# Antibody variants against acylphosphatase

The target is acylphosphatase from Cyanobacteriota.

Target sequence: MEQIRAVIHGTVQGVGFRYHTCQTAQQLKVKGFVRNQPDATVEIVAMGTSDQLKALLHWAHQGPVGARVIGVETEPYVGSAHFDGFTIER

Starting antibody Fv, numbered sequentially along each chain: VH: EVQLVQSGAEVKKPGSSVKVSCKASGGSFRFNAISWVRQAPGQGLEWMGGINLVLGKANYAQKFQGRVTITADESTSTAYMELSSLRSEDTAVYYCARSSDFTKGARSWGQGTLVTVSS VL: NFMLTQPHSVSESPGKTVTISCTRSSGSFDSKYLYWYQQRPGSAPTTVIYKANKRPSGVPDRFSGSIDSSSNSASLTISGLKTEDEADYYCQSLDTSTLLQVFGGGTKLTVL

This is the structural model for those sequences.
């Protein structure tokens, strides 16, 4: 199991990005959360296997219809958090 | 932090090719990006291209399009840059650099690989 | 497409403050894509500022970065100059239209 923090850049807020991320993560059995950030990016914190996380990140490079993703910035997540599924956070 | 260790110096003849390796340790190699930057003697830093490790997709500066190939092997955590049709102007130190994605600048740098092109 | 222009050289005395400019020829800086590198003679570059004004672990707080939108210029400021700060400094940013990285020409800092 790995934990990552990903920040999604581009035209990514107001296009259903959080909803579709949550749907995709749940289908992949990835735990964590997604939220909008004040700088117009989307933050994903995700816990899963390397293959599950790669699948989620591969999807995030495309995003939902209406999104224009120009980058998916990823780093290890070092927080001590317990996740009950995958949720949208504020 | 991710540490980047590059292959050793090379001396090449004009018209040949060189392939420089960049091995990463201590981090999430497969979710990041590796860029290649060169520096000719007495000159500044020049971005050559990079690879998105999630997609396995490379992007190249126009100057190098057609001569450079950037690849990666996730099983060994190693990126490669191959430059073909070498000329004396390609004599430079070649650096790899890791970034959080290919749109961002470097968070860490390899030690550099001197490639000398001479007859 | 844009260029990043830096002064060729700057010099200042130990203990003083120096500012190195990086001027963008067209379009505005986005702090998410602005980086500064230090390269001492004979060494690989190291990152001293990322995302315009953030310092990696191990970089002294006397290094700082800023953007002045009125002049379309980014700045690296080094206070309390030490002789070990003598190096070449490069700014870098992303061309969002092409997704290509653009480096400034570099600035040689001499500490006299």
């Amino acid at each position: 199991m790995e934990q990552i923090r990903a920040v999604i850049h581009g035209t990514v807020q107001g296009v259903g990005f959080r909803y579709h991320t949550c749907q995709t993560a749940q289908q992949l059995k990835v735990k964590g959360f997604v939220r909008n950030q004040p700088d117009a990016t989307v933050e994903i914190v995700a816990m899963g296997t390397s293959d599950q996380l790669k699948a989620l990140l591969h999807w995030a490079h495309q995003g939902p219809v209406g999104a224009r993703v120009i980058g998916v910035e990823t780093e290890p997540y070092v927080g001590s958090a317990h996740f009950d599924g995958f949720t949208i956070e504020r | 932090e991710v540490q980047l260790v590059q292959s050793g110096a090379e001396v090449k003849k004009p018209g040949s090719s060189v392939k420089v390796s960049c091995k990463a340790s201590g981090g999430s190699f497969r979710f990041n990006a590796i860029s290649w930057v060169r520096q000719a003697p007495g000159q500044g830093l020049e971005w050559m291209g990079g690879i998105n490790l999630v997609l396995g997709k490379a992007n190249y500066a126009q100057k190098f399009q057609g001569r450079v190939t950037i690849t990666a092997d996730e099983s060994t955590s190693t990126a490669y840059m191959e430059l073909s049709s070498l000329r004396s102007e390609d004599t430079a130190v070649y650096y790899c650099a890791r970034s959080s994605d290919f749109t961002k600048g470097a968070r860490s740098w390899g030690q550099g690989t001197l490639v000398t092109v001479s007859s | 497409n844009f260029m990043l222009t830096q002064p060729h050289s700057v010099s200042e005395s130990p203990g003083k403050t120096v500012t190195i400019s990086c001027t963008r020829s067209s379009g505005s800086f986005d702090s998410k894509y602005l980086y500064w590198y230090q390269q001492r003679p004979g060494s690989a570059p190291t990152t001293v500022i990322y995302k315009a004004n953030k310092r990696p672990s191990g970089v002294p707080d006397r290094f700082s970065g800023s953007i002045d939108s009125s002049s379309n210029s980014a700045s690296l400021t080094i206070s309390g100059l030490k002789t070990e700060d003598e190096a070449d400094y490069y700014c870098q940013s992303l061309d969002t239209s092409t997704l290509l990285q653009v480096f400034g020409g570099g600035t040689k800092l001499t500490v006299l």

All structures and effects on binding described here are computed, not measured.

## 1. Heavy-chain S100→L and light-chain Y33→G

What do heavy-chain S100→L and light-chain Y33→G do to target engagement?

Stronger engagement is predicted. In CDR-H3, serine hydrogen-bonds to target E73. Leucine gives up that bond but lies against both E73 and E75, plausibly covering the nonpolar stems of these strand glutamates, and keeps the backbone hydrogen bond to target T74. The light-chain tyrosine only grazes target H9 and I70, and glycine makes no lasting contact. Neither mutation can be credited alone here, and both enter the working design.

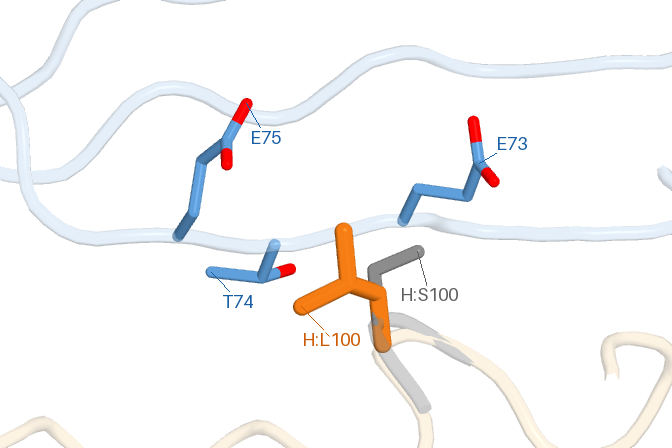
Heavy-chain S100→L, with the old side chain in gray, the new one in orange, and target E73, T74 and E75 in blue. The close-ups each come from a single predicted structure, whose polar contacts are dashed; only those that persist from model to model count as bonds in the text.

## 2. Heavy-chain N52→R and D101→P

Is binding impaired by heavy-chain N52→R and D101→P?

Yes, severely, according to the prediction. Heavy-chain N52 hydrogen-bonds to target H61, while D101 lies along target G71, V72 and E73 and bonds to the V72 backbone. Neither replacement holds on to the target, and the antibody shifts. Arginine may be too long for its site and proline may distort CDR-H3, but their effects cannot be separated. The working design is unchanged.

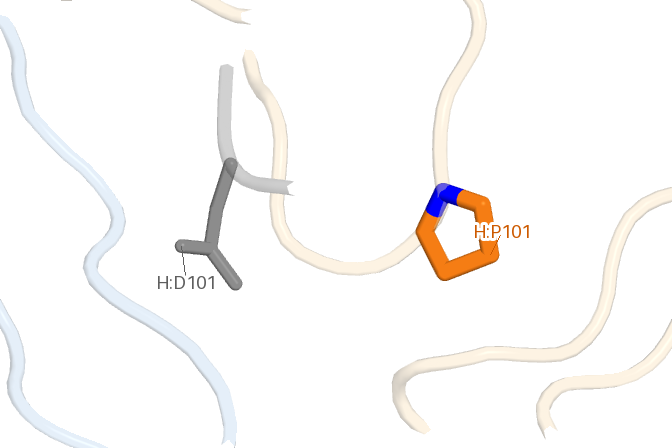
Heavy-chain D101→P, with the old binder laid onto the new pose and no target residue near enough to draw.

## 3. Light-chain G33→F

Might the light-chain G33→F variant be expected to bind more poorly?

No; predicted binding is similar. Phenylalanine reaches target I70, which glycine does not, but this added nonpolar contact appears to be worth little. The working design keeps glycine.

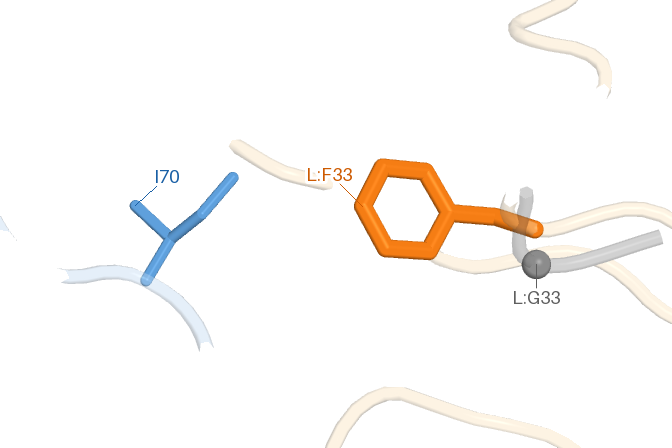
Light-chain G33→F beside target I70.

## 4. Heavy-chain F31→I

Is the heavy-chain F31→I variant better than, worse than or the same as the working design?

Far worse, in predicted binding. This CDR-H1 phenylalanine nestles between the target's helix (L53, K54, L57) and strands (I4, T74). Isoleucine retains only L57 and T74, and neighbouring heavy-chain R30 loses its hydrogen bond to target S50. Both side chains are hydrophobic, so the ring's reach and flat shape probably matter. Phenylalanine stays.

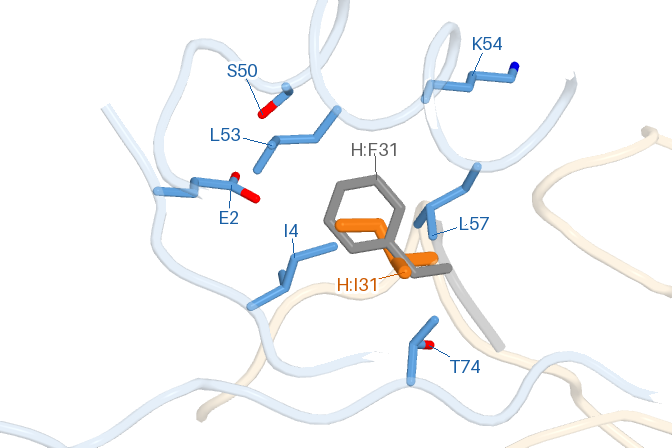
Heavy-chain F31→I among target E2, I4, S50, L53, K54, L57 and T74.

## 5. Heavy-chain L53→D and L55→I

Is the variant with heavy-chain L53→D and L55→I worse at binding than the working design?

Yes, it is predicted to be far worse. In CDR-H2, L53 only brushes target K54, while L55 rests against target H58 and H61. The variant cannot be placed reliably on the target, so there are no new contacts to explain the loss or to single out either mutation. Both leucines stay.

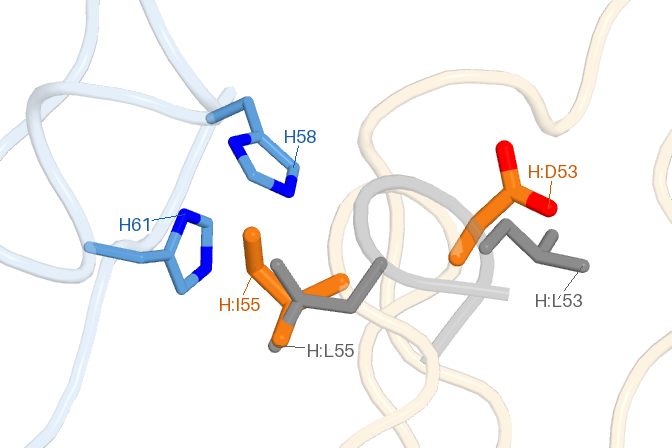
Heavy-chain L55→I and L53→D, with target H58 and H61.

## 6. Heavy-chain F102→D

What is the consequence of heavy-chain F102→D for target engagement?

Engagement is expected to strengthen. Neither residue touches the target consistently, so direct contacts do not explain the gain. Elsewhere, light-chain T96 meets target I70, and heavy-chain D101 gains a hydrogen bond to the backbone of target E73, although their negative charges now lie close together. An indirect effect on the shape of CDR-H3 is one possibility. The mutation joins the working design.

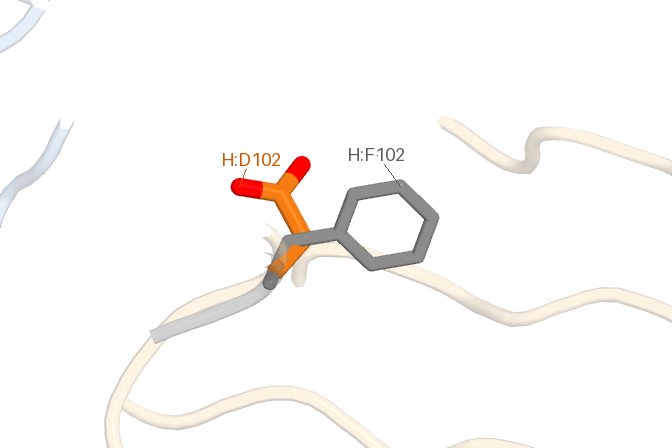
Heavy-chain F102→D, with no target residue near enough to draw.

## 7. Heavy-chain R107→W

Does heavy-chain R107→W impair binding?

Yes, modelled binding falls sharply. Arginine only skims target E75, and tryptophan finds no stable contact. Heavy-chain S28 also parts from target P76, and light-chain T96 from target I70. The positive charge may complement this acidic strand, or tryptophan may disturb the loop, but such a light contact hardly explains the size of the loss. Arginine is retained.

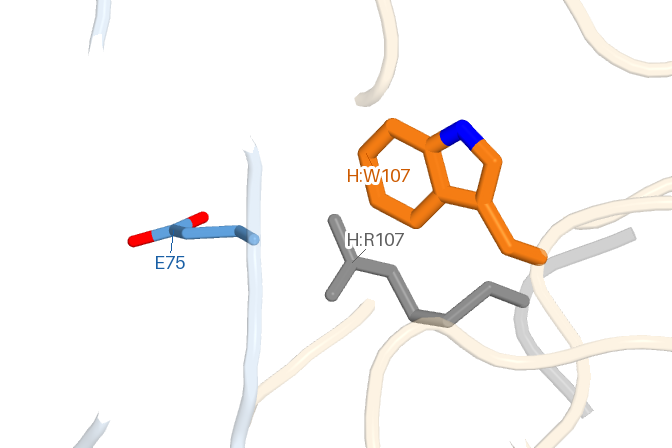
Heavy-chain R107→W near target E75.

## 8. Heavy-chain L55→N

Might the heavy-chain L55→N variant bind the target more poorly?

Yes, much poorer binding is expected. Leucine leans on H58 and H61 of the target helix, whereas asparagine scarcely reaches them. Among other changes, light-chain K32 loses a hydrogen bond to target H9. Histidine rings offer flat faces as well as polar edges, and these two seem to prefer a nonpolar partner. The working design keeps leucine.

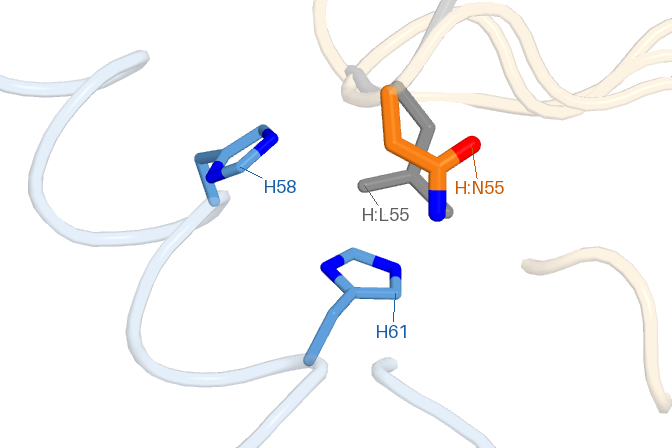
Heavy-chain L55→N beside target H58 and H61.

## 9. Heavy-chain D101→T and K104→F

Do heavy-chain D101→T and K104→F leave binding better, worse or the same?

Better, by prediction. Threonine keeps the contacts with target G71, V72 and E73 and the bond to the V72 backbone. It loses the bond to the E73 backbone but removes a negative charge next to that glutamate. Phenylalanine touches target E73, as lysine does, and adds target H9. Heavy-chain T103 and light-chain L99 now meet target I70 in place of light-chain T96.

Less repulsion and broader nonpolar contact could both help, though their shares are unknown. Both mutations are carried forward.

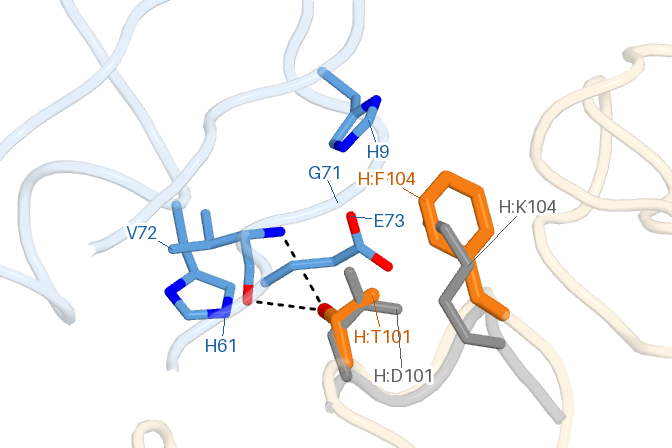
Heavy-chain D101→T and K104→F, with target H9, H61, G71, V72 and E73.

## 10. Heavy-chain N32→F and F104→W

How do heavy-chain N32→F and F104→W affect target engagement?

Much weaker engagement is predicted. The asparagine hydrogen-bonds to the backbone of target T74, which a phenyl ring cannot do, and its replacement only grazes that residue. At heavy-chain position 104, tryptophan loses the contacts with target H9 and E73, perhaps because its larger ring does not fit. Either mutation could account for the loss, and neither is kept.

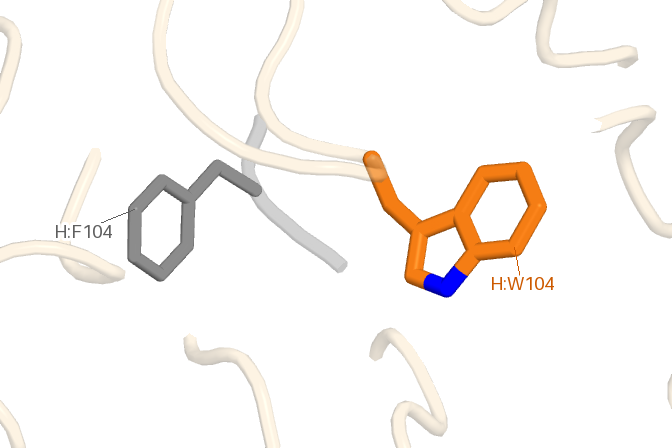
Heavy-chain F104→W, with the old binder laid onto the new pose and no target residue near enough to draw.

## 11. Heavy-chain N32→Y and L100→E

Is binding impaired by heavy-chain N32→Y and L100→E?

Yes, the computed impairment is large. Tyrosine also fails to replace asparagine's bond to the target T74 backbone. Glutamate trades leucine's contacts with target E73 and E75 for a like charge beside E73. The antibody shifts, and heavy-chain T101 comes away from target V72 and E73. Repulsion and the missing bond are both plausible causes. The working design stands.

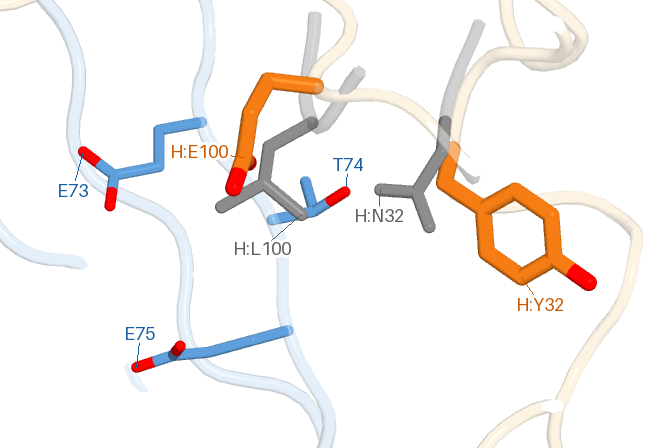
Heavy-chain L100→E and N32→Y, with target E73, T74 and E75.

## 12. Heavy-chain L100→S and light-chain K51→T

Might heavy-chain L100→S with light-chain K51→T be expected to weaken binding?

Yes, far weaker binding is expected. Where leucine covers target E73 and E75, serine only brushes V72 and E73. The light-chain lysine forms a salt bridge with target E73, which short, neutral threonine cannot supply. Heavy-chain T101 loses contacts here too, so the hold on this strand seems to loosen from several sides. Neither mutation is adopted.

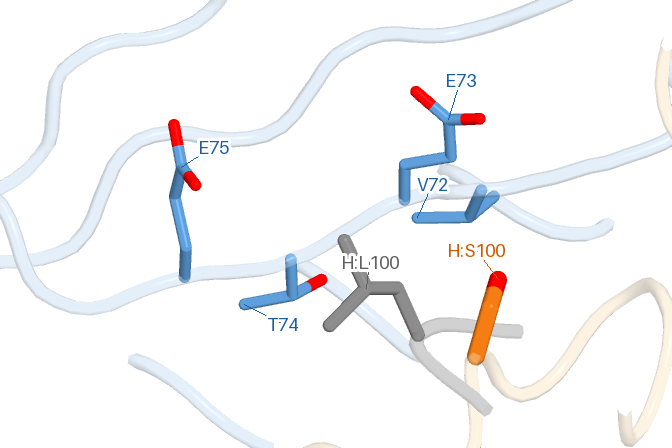
Heavy-chain L100→S beside target V72, E73, T74 and E75.

## 13. Heavy-chain V54→F and light-chain K51→Y

Is the variant with heavy-chain V54→F and light-chain K51→Y worse at binding than the working design?

Yes, it is predicted to be worse. Valine fits against target L57, H58 and H61. Phenylalanine sits instead by target L53, K54 and L57, and heavy-chain F31 loses its contacts with the latter two, suggesting that the rings compete for space. Tyrosine meanwhile forfeits the salt bridge to target E73. Either change may be responsible, and both are set aside.

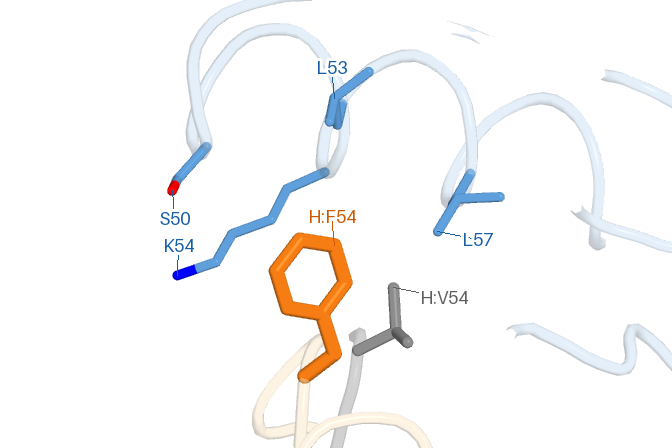
Heavy-chain V54→F with target S50, L53, K54 and L57, the old binder laid onto the new pose.

## 14. Heavy-chain F31→H and V54→L

With heavy-chain F31→H and V54→L, is binding better, worse or the same?

Much worse, as modelled. Of phenylalanine's partners on the target, histidine keeps only T74, suggesting that a smaller, polar ring suits this hydrophobic patch poorly. Leucine keeps target L57 and gains K54 but leaves H58 and H61. Heavy-chain R30 and N32 also lose their hydrogen bonds to target S50 and T74. The loss cannot be assigned to one mutation, and neither is carried forward.

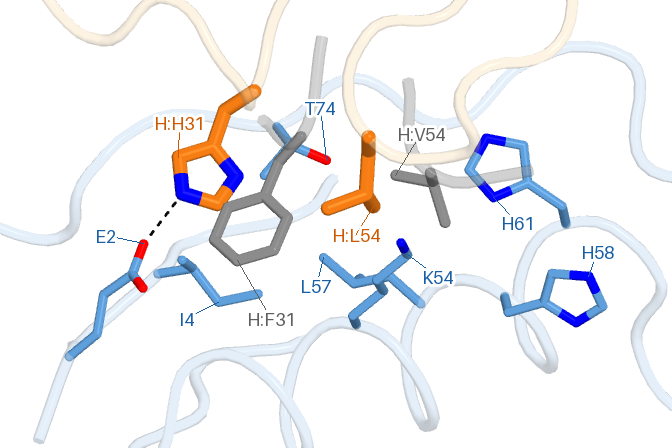
Heavy-chain F31→H and V54→L among target E2, I4, K54, L57, H58, H61 and T74.

## 15. Heavy-chain L100→S

Does the variant with heavy-chain L100→S alone bind worse than the working design?

Yes, far worse in the prediction. Serine still touches target E73 but not E75, and the antibody shifts. Heavy-chain N32 loses its bond to the target T74 backbone, and heavy-chain R30 swaps its salt bridge from target E2 to D51. This design isolates the value of leucine, which may help seat the neighbouring loops as well as making its own contacts. Leucine stays.

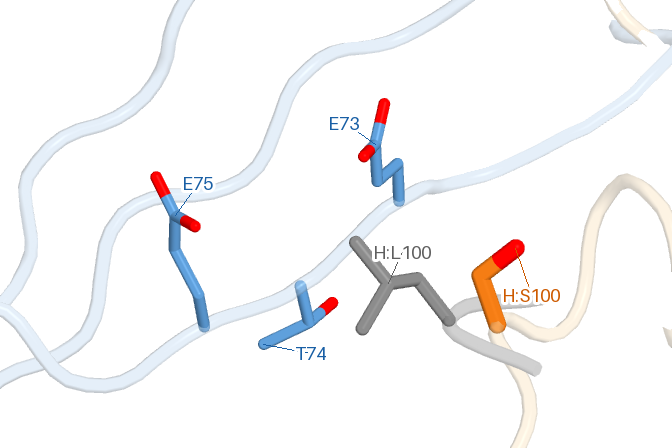
Heavy-chain L100→S beside target E73, T74 and E75.

## 16. Heavy-chain L100→G and light-chain K32→N

What do heavy-chain L100→G and light-chain K32→N mean for target engagement?

Weaker engagement is predicted. Glycine loses leucine's contacts with target E73 and E75 but forms a backbone hydrogen bond with target T74. The light-chain asparagine touches target H9, as lysine does. The penalty is smaller than with serine, so side-chain size is not the whole story: the backbone bond or the second mutation may soften it. The working design is unchanged.

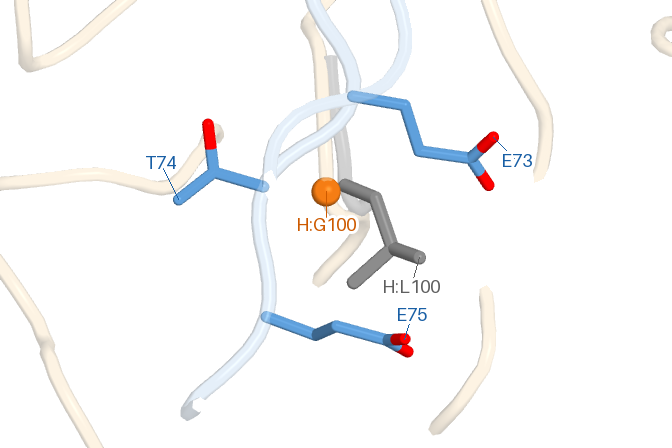
Heavy-chain L100→G beside target E73, T74 and E75.

## The resulting antibody

Design 9 ranks highest and is predicted to bind far better than the start, with a confidently modelled interface. It carries heavy-chain S100→L, D101→T, F102→D and K104→F, together with light-chain Y33→G.

Final sequence: VH: EVQLVQSGAEVKKPGSSVKVSCKASGGSFRFNAISWVRQAPGQGLEWMGGINLVLGKANYAQKFQGRVTITADESTSTAYMELSSLRSEDTAVYYCARSLTDTFGARSWGQGTLVTVSS VL: NFMLTQPHSVSESPGKTVTISCTRSSGSFDSKGLYWYQQRPGSAPTTVIYKANKRPSGVPDRFSGSIDSSSNSASLTISGLKTEDEADYYCQSLDTSTLLQVFGGGTKLTVL

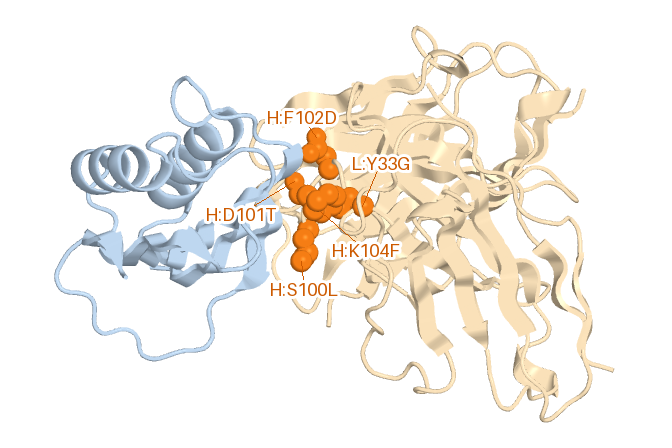
The whole final complex, with the target in pale blue, the binder in pale orange and the side chains that differ from the start as orange spheres.

## What this target wants from a binder

Around the target helix, the predictions favor closely fitted nonpolar side chains: heavy-chain F31 between helix and strands, and heavy-chain V54 and L55 against target H58 and H61. They also favor designs that keep the small hydrogen-bonding residues heavy-chain N32 and N52, although neither is varied alone.

Along the target strand from I70 to E75, they favor leucine at heavy-chain position 100 and, as a pair, neutral threonine at 101 and phenylalanine at 104. Nearby positive charge appears useful, from heavy-chain R107 and from light-chain K51, though the latter is changed only in combination. Aspartate is preferred to phenylalanine at heavy-chain position 102 for no clear structural reason, while light-chain position 33 accepts glycine or phenylalanine.

The predictions disfavor isoleucine at heavy-chain position 31, polar replacements at 55 and 100, and tryptophan at 107. Paired mutations also argue, less directly, against bulkier residues at heavy-chain positions 32, 52, 54 and 104, proline at 101, and a negative charge placed directly beside target E73.